Client: A tryptophan sits among aspartates on the helical face of my target, a coiled coil domain-containing protein from a Chromatiaceae bacterium.

The target sequence is: MTTREEYLQKLKSQLDQWNADIKVLEGKAEEAQAQAAEEYHKQLDSLRSMRDDATKRYAEIQDATTDAWHEIMKATDRAWDAWIDAFTQARSKIAKDDK

My starting nanobody is: QVQLQESGGGLVQAGGSLRLTCALSERNPRINTLGWFRQPPGKEREFVASLRAFTGRTHYTDSVKGRFTISRDNAENTLYLQMNSLKTEDTAVYYCAAAHLARARRPEEYEYWGQGTQVTVSS

Predicted starting complex, target first:
């Protein structure tokens, strides 16, 4: 059985990876030519929004009662694949233009 | 860059079992789907099974449900395919693969591929 602490650790590790990715991609957007830079900033805003949504879920699980946190975990797991795919696609649009 | 290497293929009689192993050369936190594909003789590569890295969810093509099990060992960084009740139509080259997408099903959605291991099921 997954403990709350184990789940939060797994989620925190993913959030740390997303934050590191965003920082790298911010650097690429800074170096991009004007047309590409505008598109990259739109993609970065999307990435930040997804990171913020997952961060909110982390805090909700952390603050939840013993009875409630499993339901928040289940809802987080149900959303997870969509979050990962949206993040992966947004990241690849910026990294795809990297030569 | 992560490299994938399959092992465990061979010749087996119908009704028998094999366990395929896929070793991943390094951990990659951006890999979100692990999968097995196969290429039967004269046919295109087809999806067999996948496993989602974060949630642990598995998916199988209909023809292998109840007979094949995908699993992993995170400590050994290894993906497995347990194949039971093998049939002659399971004869194929089996490939392990990894993808950045969490919902990868089609071969073009996978970025990393092994070299393949031959499974031959005789009647």
């Amino acid at each position: 059985m997954t403990t709350r602490e184990e789940y939060l650790q797994k989620l925190k590790s993913q959030l740390d990876q997303w934050n590191a990715d965003i920082k790298v991609l911010e650097g690429k957007a800074e170096e991009a030519q004007a047309q590409a830079a505008e598109e990259y900033h739109k993609q970065l805003d999307s990435l930040r929004s997804m990171r913020d949504d997952a961060t909110k879920r982390y805090a909700e699980i952390q603050d939840a009662t013993t009875d409630a946190w499993h339901e928040i975990m289940k809802a987080t797991d149900r959303a997870w694949d969509a979050w990962i795919d949206a993040f992966t696609q947004a990241r690849s649009k910026i990294a795809k233009d990297d030569k | 860059q992560v490299q994938l290497q399959e092992s465990g293929g061979g010749l087996v009689q119908a009704g028998g079992s094999l366990r395929l192993t896929c070793a991943l050369s390094e951990r990659n936190p951006r890999i979100n789907t692990l999968g097995w594909f196969r290429q039967p003789p004269g046919k295109e590569r087809e999806f067999v099974a996948s496993l989602r890295a974060f949630t642990g969810r598995t998916h199988y093509t209909d023809s292998v449900k109840g007979r094949f099990t995908i699993s992993r060992d995170n400590a050994e960084n290894t993906l497995y395919l347990q194949m039971n009740s093998l049939k002659t139509e399971d004869t194929a080259v089996y490939y392990c693969a990894a993808a950045h997408l969490a919902r990868a099903r089609r071969p073009e959605e996978y970025e990393y591929w092994g070299q393949g291991t031959q499974v031959t099921v005789s009647s």

Consultant: That is target Trp80, numbering sequentially along each chain. Every structure and binding change here comes from a computer model's assessment of predicted interfaces, not from measurement. We compare each design with the parent, the best so far.

Client: Binder Pro29 in CDR1 rests on target Gln17, and binder Thr55 in CDR2 on target Asp77 and Trp80. Is Pro29Ser+Thr55His deleterious to binding?

Consultant: No, it is predicted to be advantageous, and this design becomes the parent. Both positions keep their contacts, while Ser29 adds a hydrogen bond to target Gln17 and His55 one to target Asp81. Either bond could explain the gain.

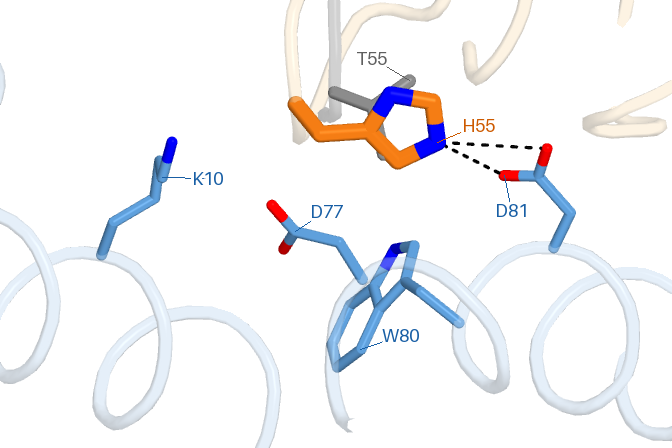
Thr55His, with the old side chain gray, the new one orange, and target Lys10, Asp77, Trp80 and Asp81 blue. In every panel, a dashed line is a polar contact in that particular model; the description keeps to bonds found in a majority of the models.

Client: Binder Ser29 has that hydrogen bond, and its neighbor Arg30 forms a salt bridge with target Asp21 while lying against target Arg91. Does Ser29Tyr+Arg30Ser give better affinity than the parent?

Consultant: No, poorer predicted affinity. Neither new residue stays in contact with the target. Losing the polar links probably costs more than separating the two positive arginines saves.

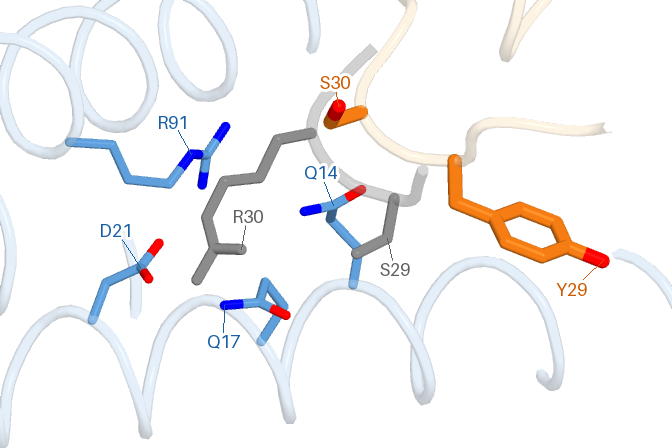
Ser29Tyr+Arg30Ser with target Gln14, Gln17, Asp21 and Arg91.

Client: In CDR3, binder Leu101 lies against target Asp85 and Thr88. Would you keep Leu101Tyr or drop it?

Consultant: Either way; predicted binding hardly shifts, so the parent stays. Tyrosine touches the same residues, suggesting that the ring fits but adds little.

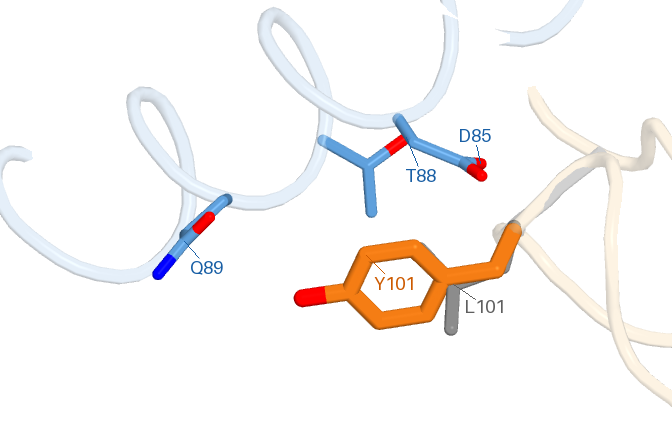
Leu101Tyr with target Asp85, Thr88 and Gln89.

Client: Would Arg30Val alone, replacing the partner of target Asp21, leave the nanobody binding any differently?

Consultant: Yes, far more weakly in the model. Valine is short and uncharged, and finds no lasting contact. This isolates binder Arg30 as important, probably for its reach and its salt bridge.

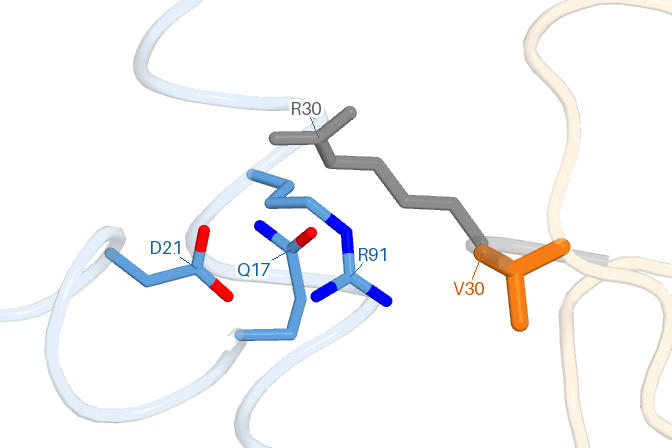
Arg30Val with target Gln17, Asp21 and Arg91.

Client: Binder Phe54 nestles against target Tyr7, Lys10, Leu11 and Trp80, with a backbone hydrogen bond to Lys10. Is Arg30Asn+Phe54Tyr, which also replaces the bridging arginine, likely to hurt?

Consultant: Yes, it is predicted to hurt badly. Asn30 only grazes target Arg91, and binder Ser29 loses its hydrogen bond. Tyr54 hydrogen-bonds to target Tyr7 but gives up Leu11 and the backbone bond. The missing salt bridge may be enough to explain this, so tyrosine's share is unclear.

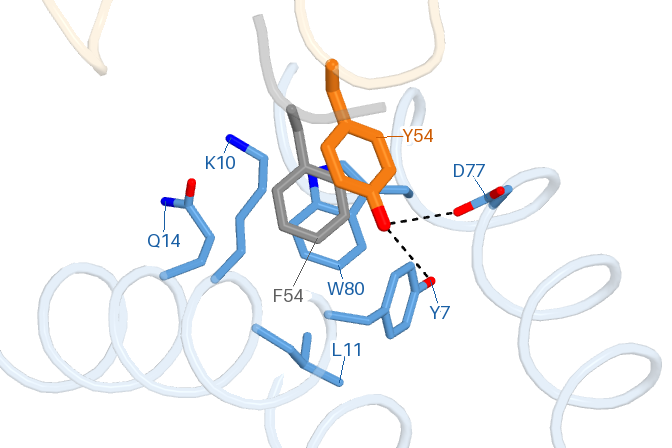
Phe54Tyr with target Tyr7, Lys10, Leu11 and Trp80.

Client: Binder Asn32 and Ala102 both touch target Ile84. Ala102 also meets target Asp81 and makes a backbone hydrogen bond to Asp85. Is Asn32Ile+Ala102Trp deleterious?

Consultant: Yes, severely so in the prediction, which yields no reliable bound arrangement. Tryptophan may be too large for alanine's place against the helix, though the two replacements cannot be separated here.

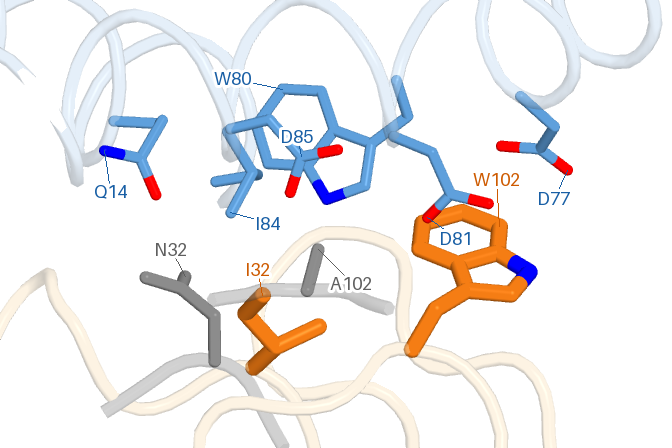
Asn32Ile+Ala102Trp with target Trp80, Asp81, Ile84 and Asp85.

Client: Binder His100 has a backbone hydrogen bond to target Thr88. The parent's Arg103 touches target Asp81 and Ala82 and forms a salt bridge with Asp85. Does His100Val+Arg103Lys give better affinity?

Consultant: No, much poorer predicted affinity. Val100 touches Thr88 without the hydrogen bond, and Lys103 retains only Asp81. Lysine keeps the charge but lacks arginine's broad, forked tip, which may matter for holding Asp85. Either loss could contribute.

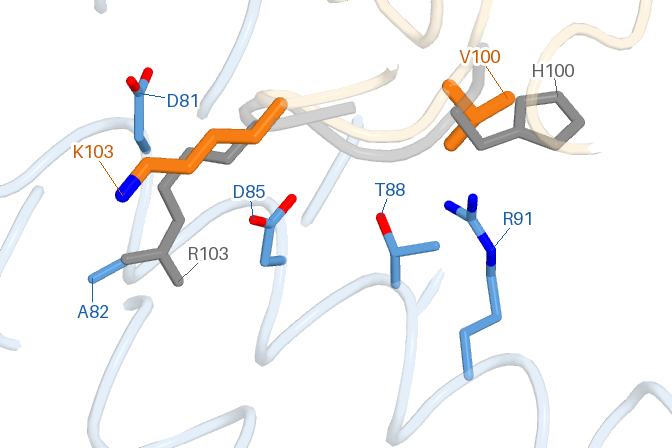
His100Val+Arg103Lys with target Asp81, Ala82, Asp85 and Thr88.

Client: Back at binder Asn32, beside target Ile84, would you keep Asn32Met or drop it?

Consultant: Drop it; predicted binding suffers. Methionine still rests on Ile84, so the contacts do not explain the decline. A hydrophobic neighbor does not necessarily call for a hydrophobic replacement.

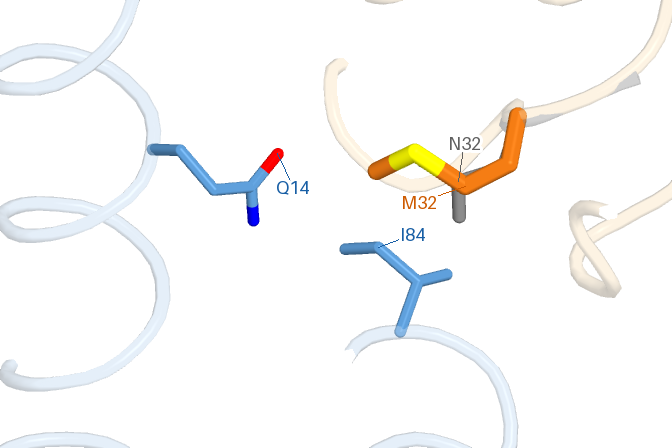
Asn32Met with target Gln14 and Ile84.

Client: Asn32Leu+Phe54Tyr changes that same Ile84 contact and the ring lying against target Tyr7, Lys10, Leu11 and Trp80. Would it bind any differently?

Consultant: Yes, it is expected to bind far more weakly, with no placement trustworthy enough to read contacts from. Every hydrophobic replacement of binder Asn32 so far belongs to a poorer design, but Tyr54 may share the blame.

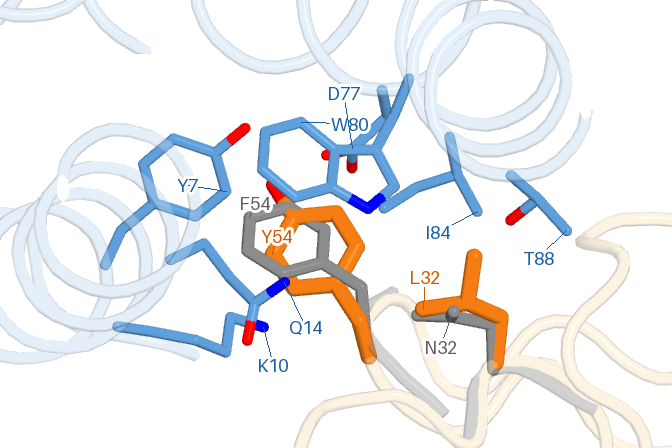
Asn32Leu+Phe54Tyr laid onto the parent's pose, with target Tyr7, Lys10, Trp80 and Ile84.

Client: Binder Arg52 forms a salt bridge with target Asp81, while binder Leu101 covers target Asp85 and Thr88. Is Arg52Tyr+Leu101Ile likely to hurt the interaction?

Consultant: Yes, the predicted harm is large, and the model cannot place the nanobody with confidence. A rigid ring at 52 or branching near the backbone at 101 might fit poorly, but that is conjecture.

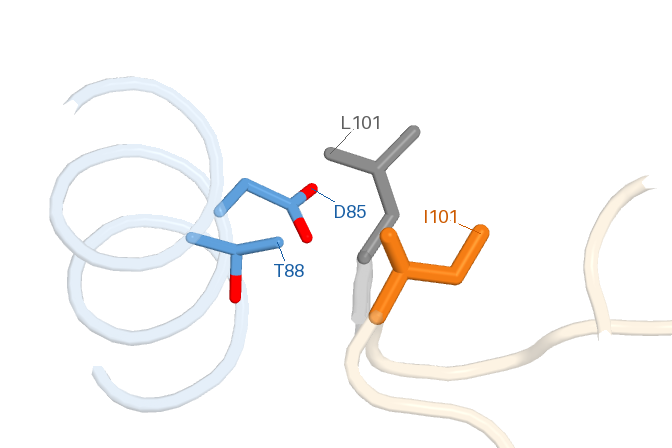
Leu101Ile with target Asp85 and Thr88.

Client: Is Leu101Met, at the same contact with target Asp85 and Thr88, deleterious?

Consultant: No, it is predicted to be neutral, and the parent stays. Methionine keeps both contacts and reaches target Gln89 without evident benefit. This position seems fairly tolerant.

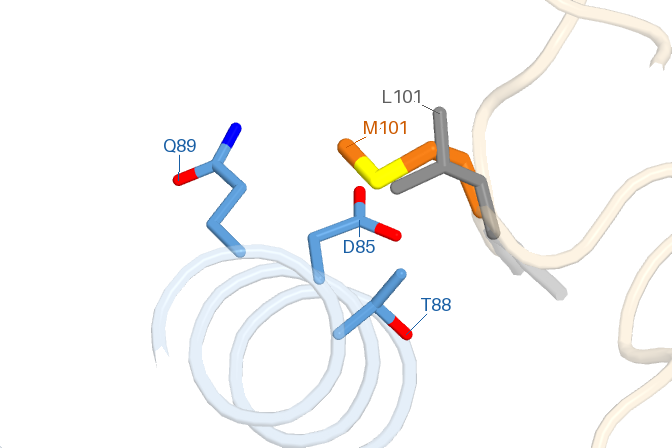
Leu101Met with target Asp85, Thr88 and Gln89.

Client: Binder Ser29 hydrogen-bonds to target Gln17. Binder His55 bonds to target Asp81 and touches Asp77 and Trp80. Does Ser29Phe+His55Ser give better affinity?

Consultant: No, poorer computed affinity. Phe29 leans on Gln17 without bonding, and Ser55 only brushes Asp77. Binder Arg52 gains packing against Asp81, but apparently too little to offset the lost bonds and histidine's contacts.

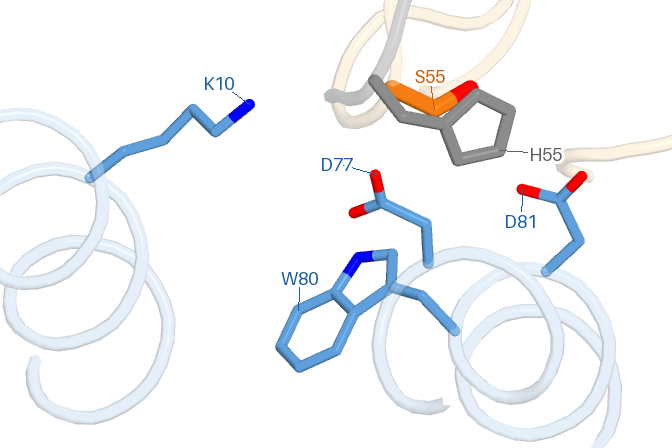
His55Ser with target Lys10, Asp77, Trp80 and Asp81.

Client: Arg30Glu+Phe54Gly reverses the charge facing target Asp21 and removes the ring beside target Tyr7 and Trp80. Keep it or drop it?

Consultant: Drop it; modelled binding suffers. Neither new residue holds a contact, and the nanobody shifts. Its Ser29 loses the bond to target Gln17 and its His55 leaves target Trp80, while its Arg52 gains packing on target Asp81. Both vacated sites probably matter, though the contacts do not explain why this is milder than Arg30Val.

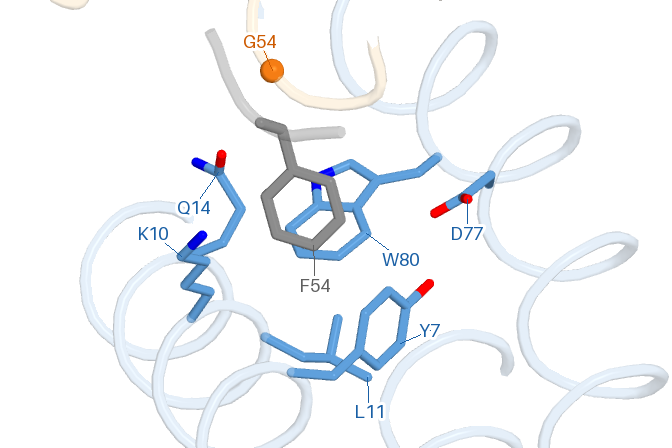
Phe54Gly with target Tyr7, Lys10, Leu11 and Trp80.

Client: Would Arg52Asn, replacing the arginine that forms a salt bridge with target Asp81, leave the nanobody binding any differently?

Consultant: Yes, more strongly by prediction, and this becomes the parent. Asn52 hydrogen-bonds to Asp81, although binder Phe54 loses touch with target Leu11. A compact polar group may fit here more easily than a long, flexible arginine, even at the price of a salt bridge.

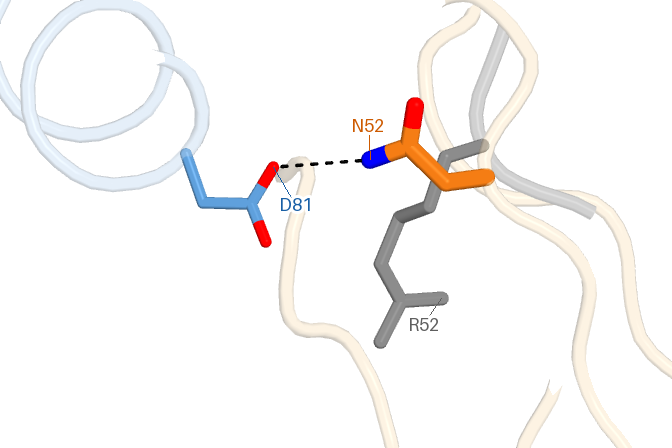
Arg52Asn with target Asp81.

Client: Binder Ser29 still bonds to target Gln17, and binder His100 has its backbone bond to target Thr88. Is Ser29Phe+His100Pro likely to hurt?

Consultant: Yes, it is expected to hurt. Phe29 merely skims target Gln14 and Gln17, and Pro100 rests on Thr88 without the bond. Proline constrains the backbone and has no amide hydrogen to donate, but either replacement could be responsible.

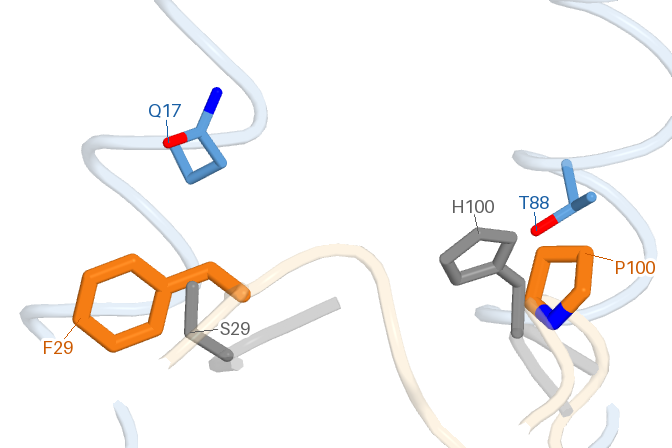
Ser29Phe+His100Pro with target Gln17 and Thr88.

Client: Binder Ala102 sits against target Asp81 and Ile84, with its backbone bond to Asp85. Is Ala102Met deleterious?

Consultant: Yes, strongly deleterious in the model, and no dependable complex emerges. This time position 102 alone is responsible. Together with the tryptophan design, it suggests room for only a small side chain.

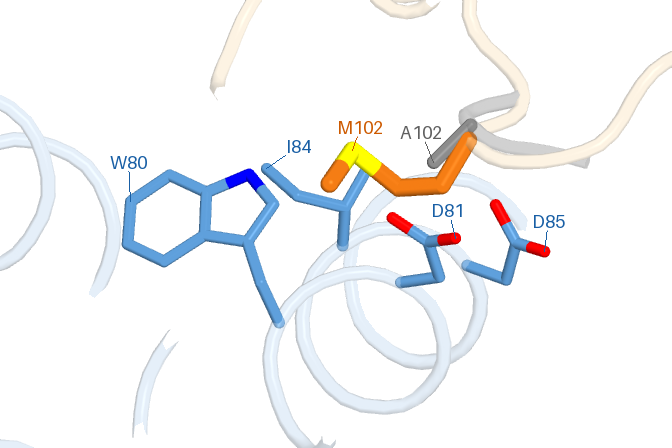
Ala102Met laid onto the parent's pose, with target Trp80, Asp81, Ile84 and Asp85.

Client: Binder Phe54 now touches target Tyr7, Lys10 and Trp80, keeping its backbone bond to Lys10. Binder Leu101 touches target Asp85 and Thr88. Does Phe54Trp+Leu101Tyr give better affinity?

Consultant: Yes, better predicted affinity, and both are carried forward. Trp54 loses the backbone bond but regains target Leu11 and hydrogen-bonds to target Asp77, while Tyr101 adds target Gln89. Binder Arg30 gains a hydrogen bond to target Gln17, and binder His55 trades packing on target Trp80 for Asp81.

Because Leu101Tyr alone is neutral in an earlier parent, the likelier contributor is tryptophan, whose larger ring also offers a hydrogen bond donor. No design tests it alone, however.

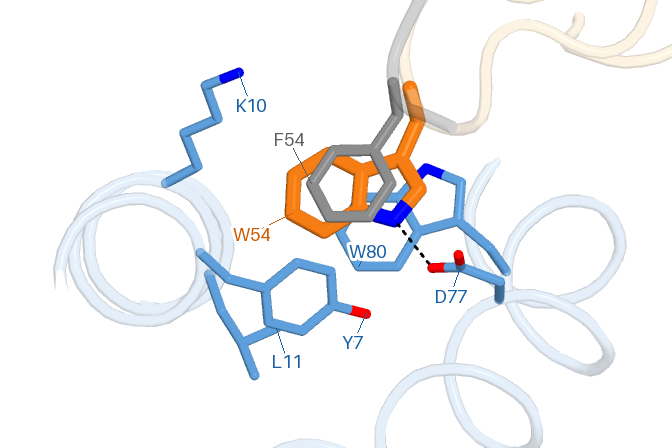
Phe54Trp with target Tyr7, Lys10, Leu11, Asp77 and Trp80.

Client: Which design is best overall?

Consultant: That one, carrying Pro29Ser+Arg52Asn+Phe54Trp+Thr55His+Leu101Tyr. It is predicted to bind far better than the start, and its interface is modelled with confidence.

Its sequence is: QVQLQESGGGLVQAGGSLRLTCALSERNSRINTLGWFRQPPGKEREFVASLNAWHGRTHYTDSVKGRFTISRDNAENTLYLQMNSLKTEDTAVYYCAAAHYARARRPEEYEYWGQGTQVTVSS

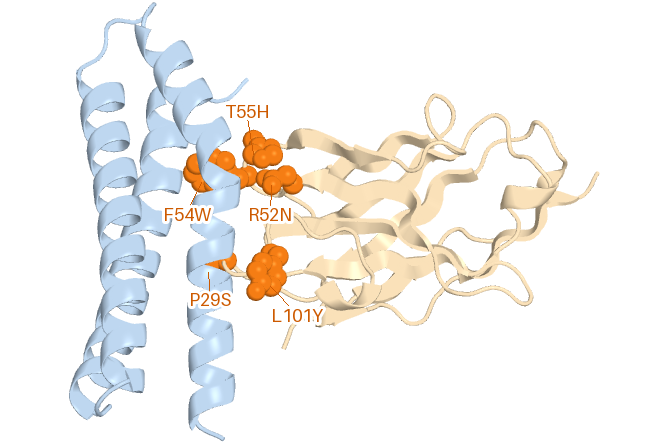
The whole final complex, with the target pale blue, the binder pale orange, and side chains that differ from the start as orange spheres.

Client: What does this target want from a binder?

Consultant: The predictions favor polar partners for its aspartates, arranged around an aromatic contact. In CDR1, that means Arg30 reaching target Asp21, a small hydrogen-bonding Ser29 at target Gln17, and Asn32 left beside target Ile84.

In CDR2, they favor tryptophan at 54 against target Tyr7, Lys10, Leu11 and Trp80, with Asn52 and His55 both bonding to target Asp81. In CDR3, they favor His100 with its backbone bond to target Thr88, a tiny Ala102, and Arg103 paired with target Asp85. Binder position 101 accepts leucine, methionine or tyrosine.

The clearest things to avoid in the binder are removing Arg30, enlarging Ala102 and making Asn32 hydrophobic. Designs with aromatics at 29, tyrosine or glycine at 54, serine at 55, or replacements at 100 and 103 also fare worse in the predictions, though that evidence comes only from paired replacements.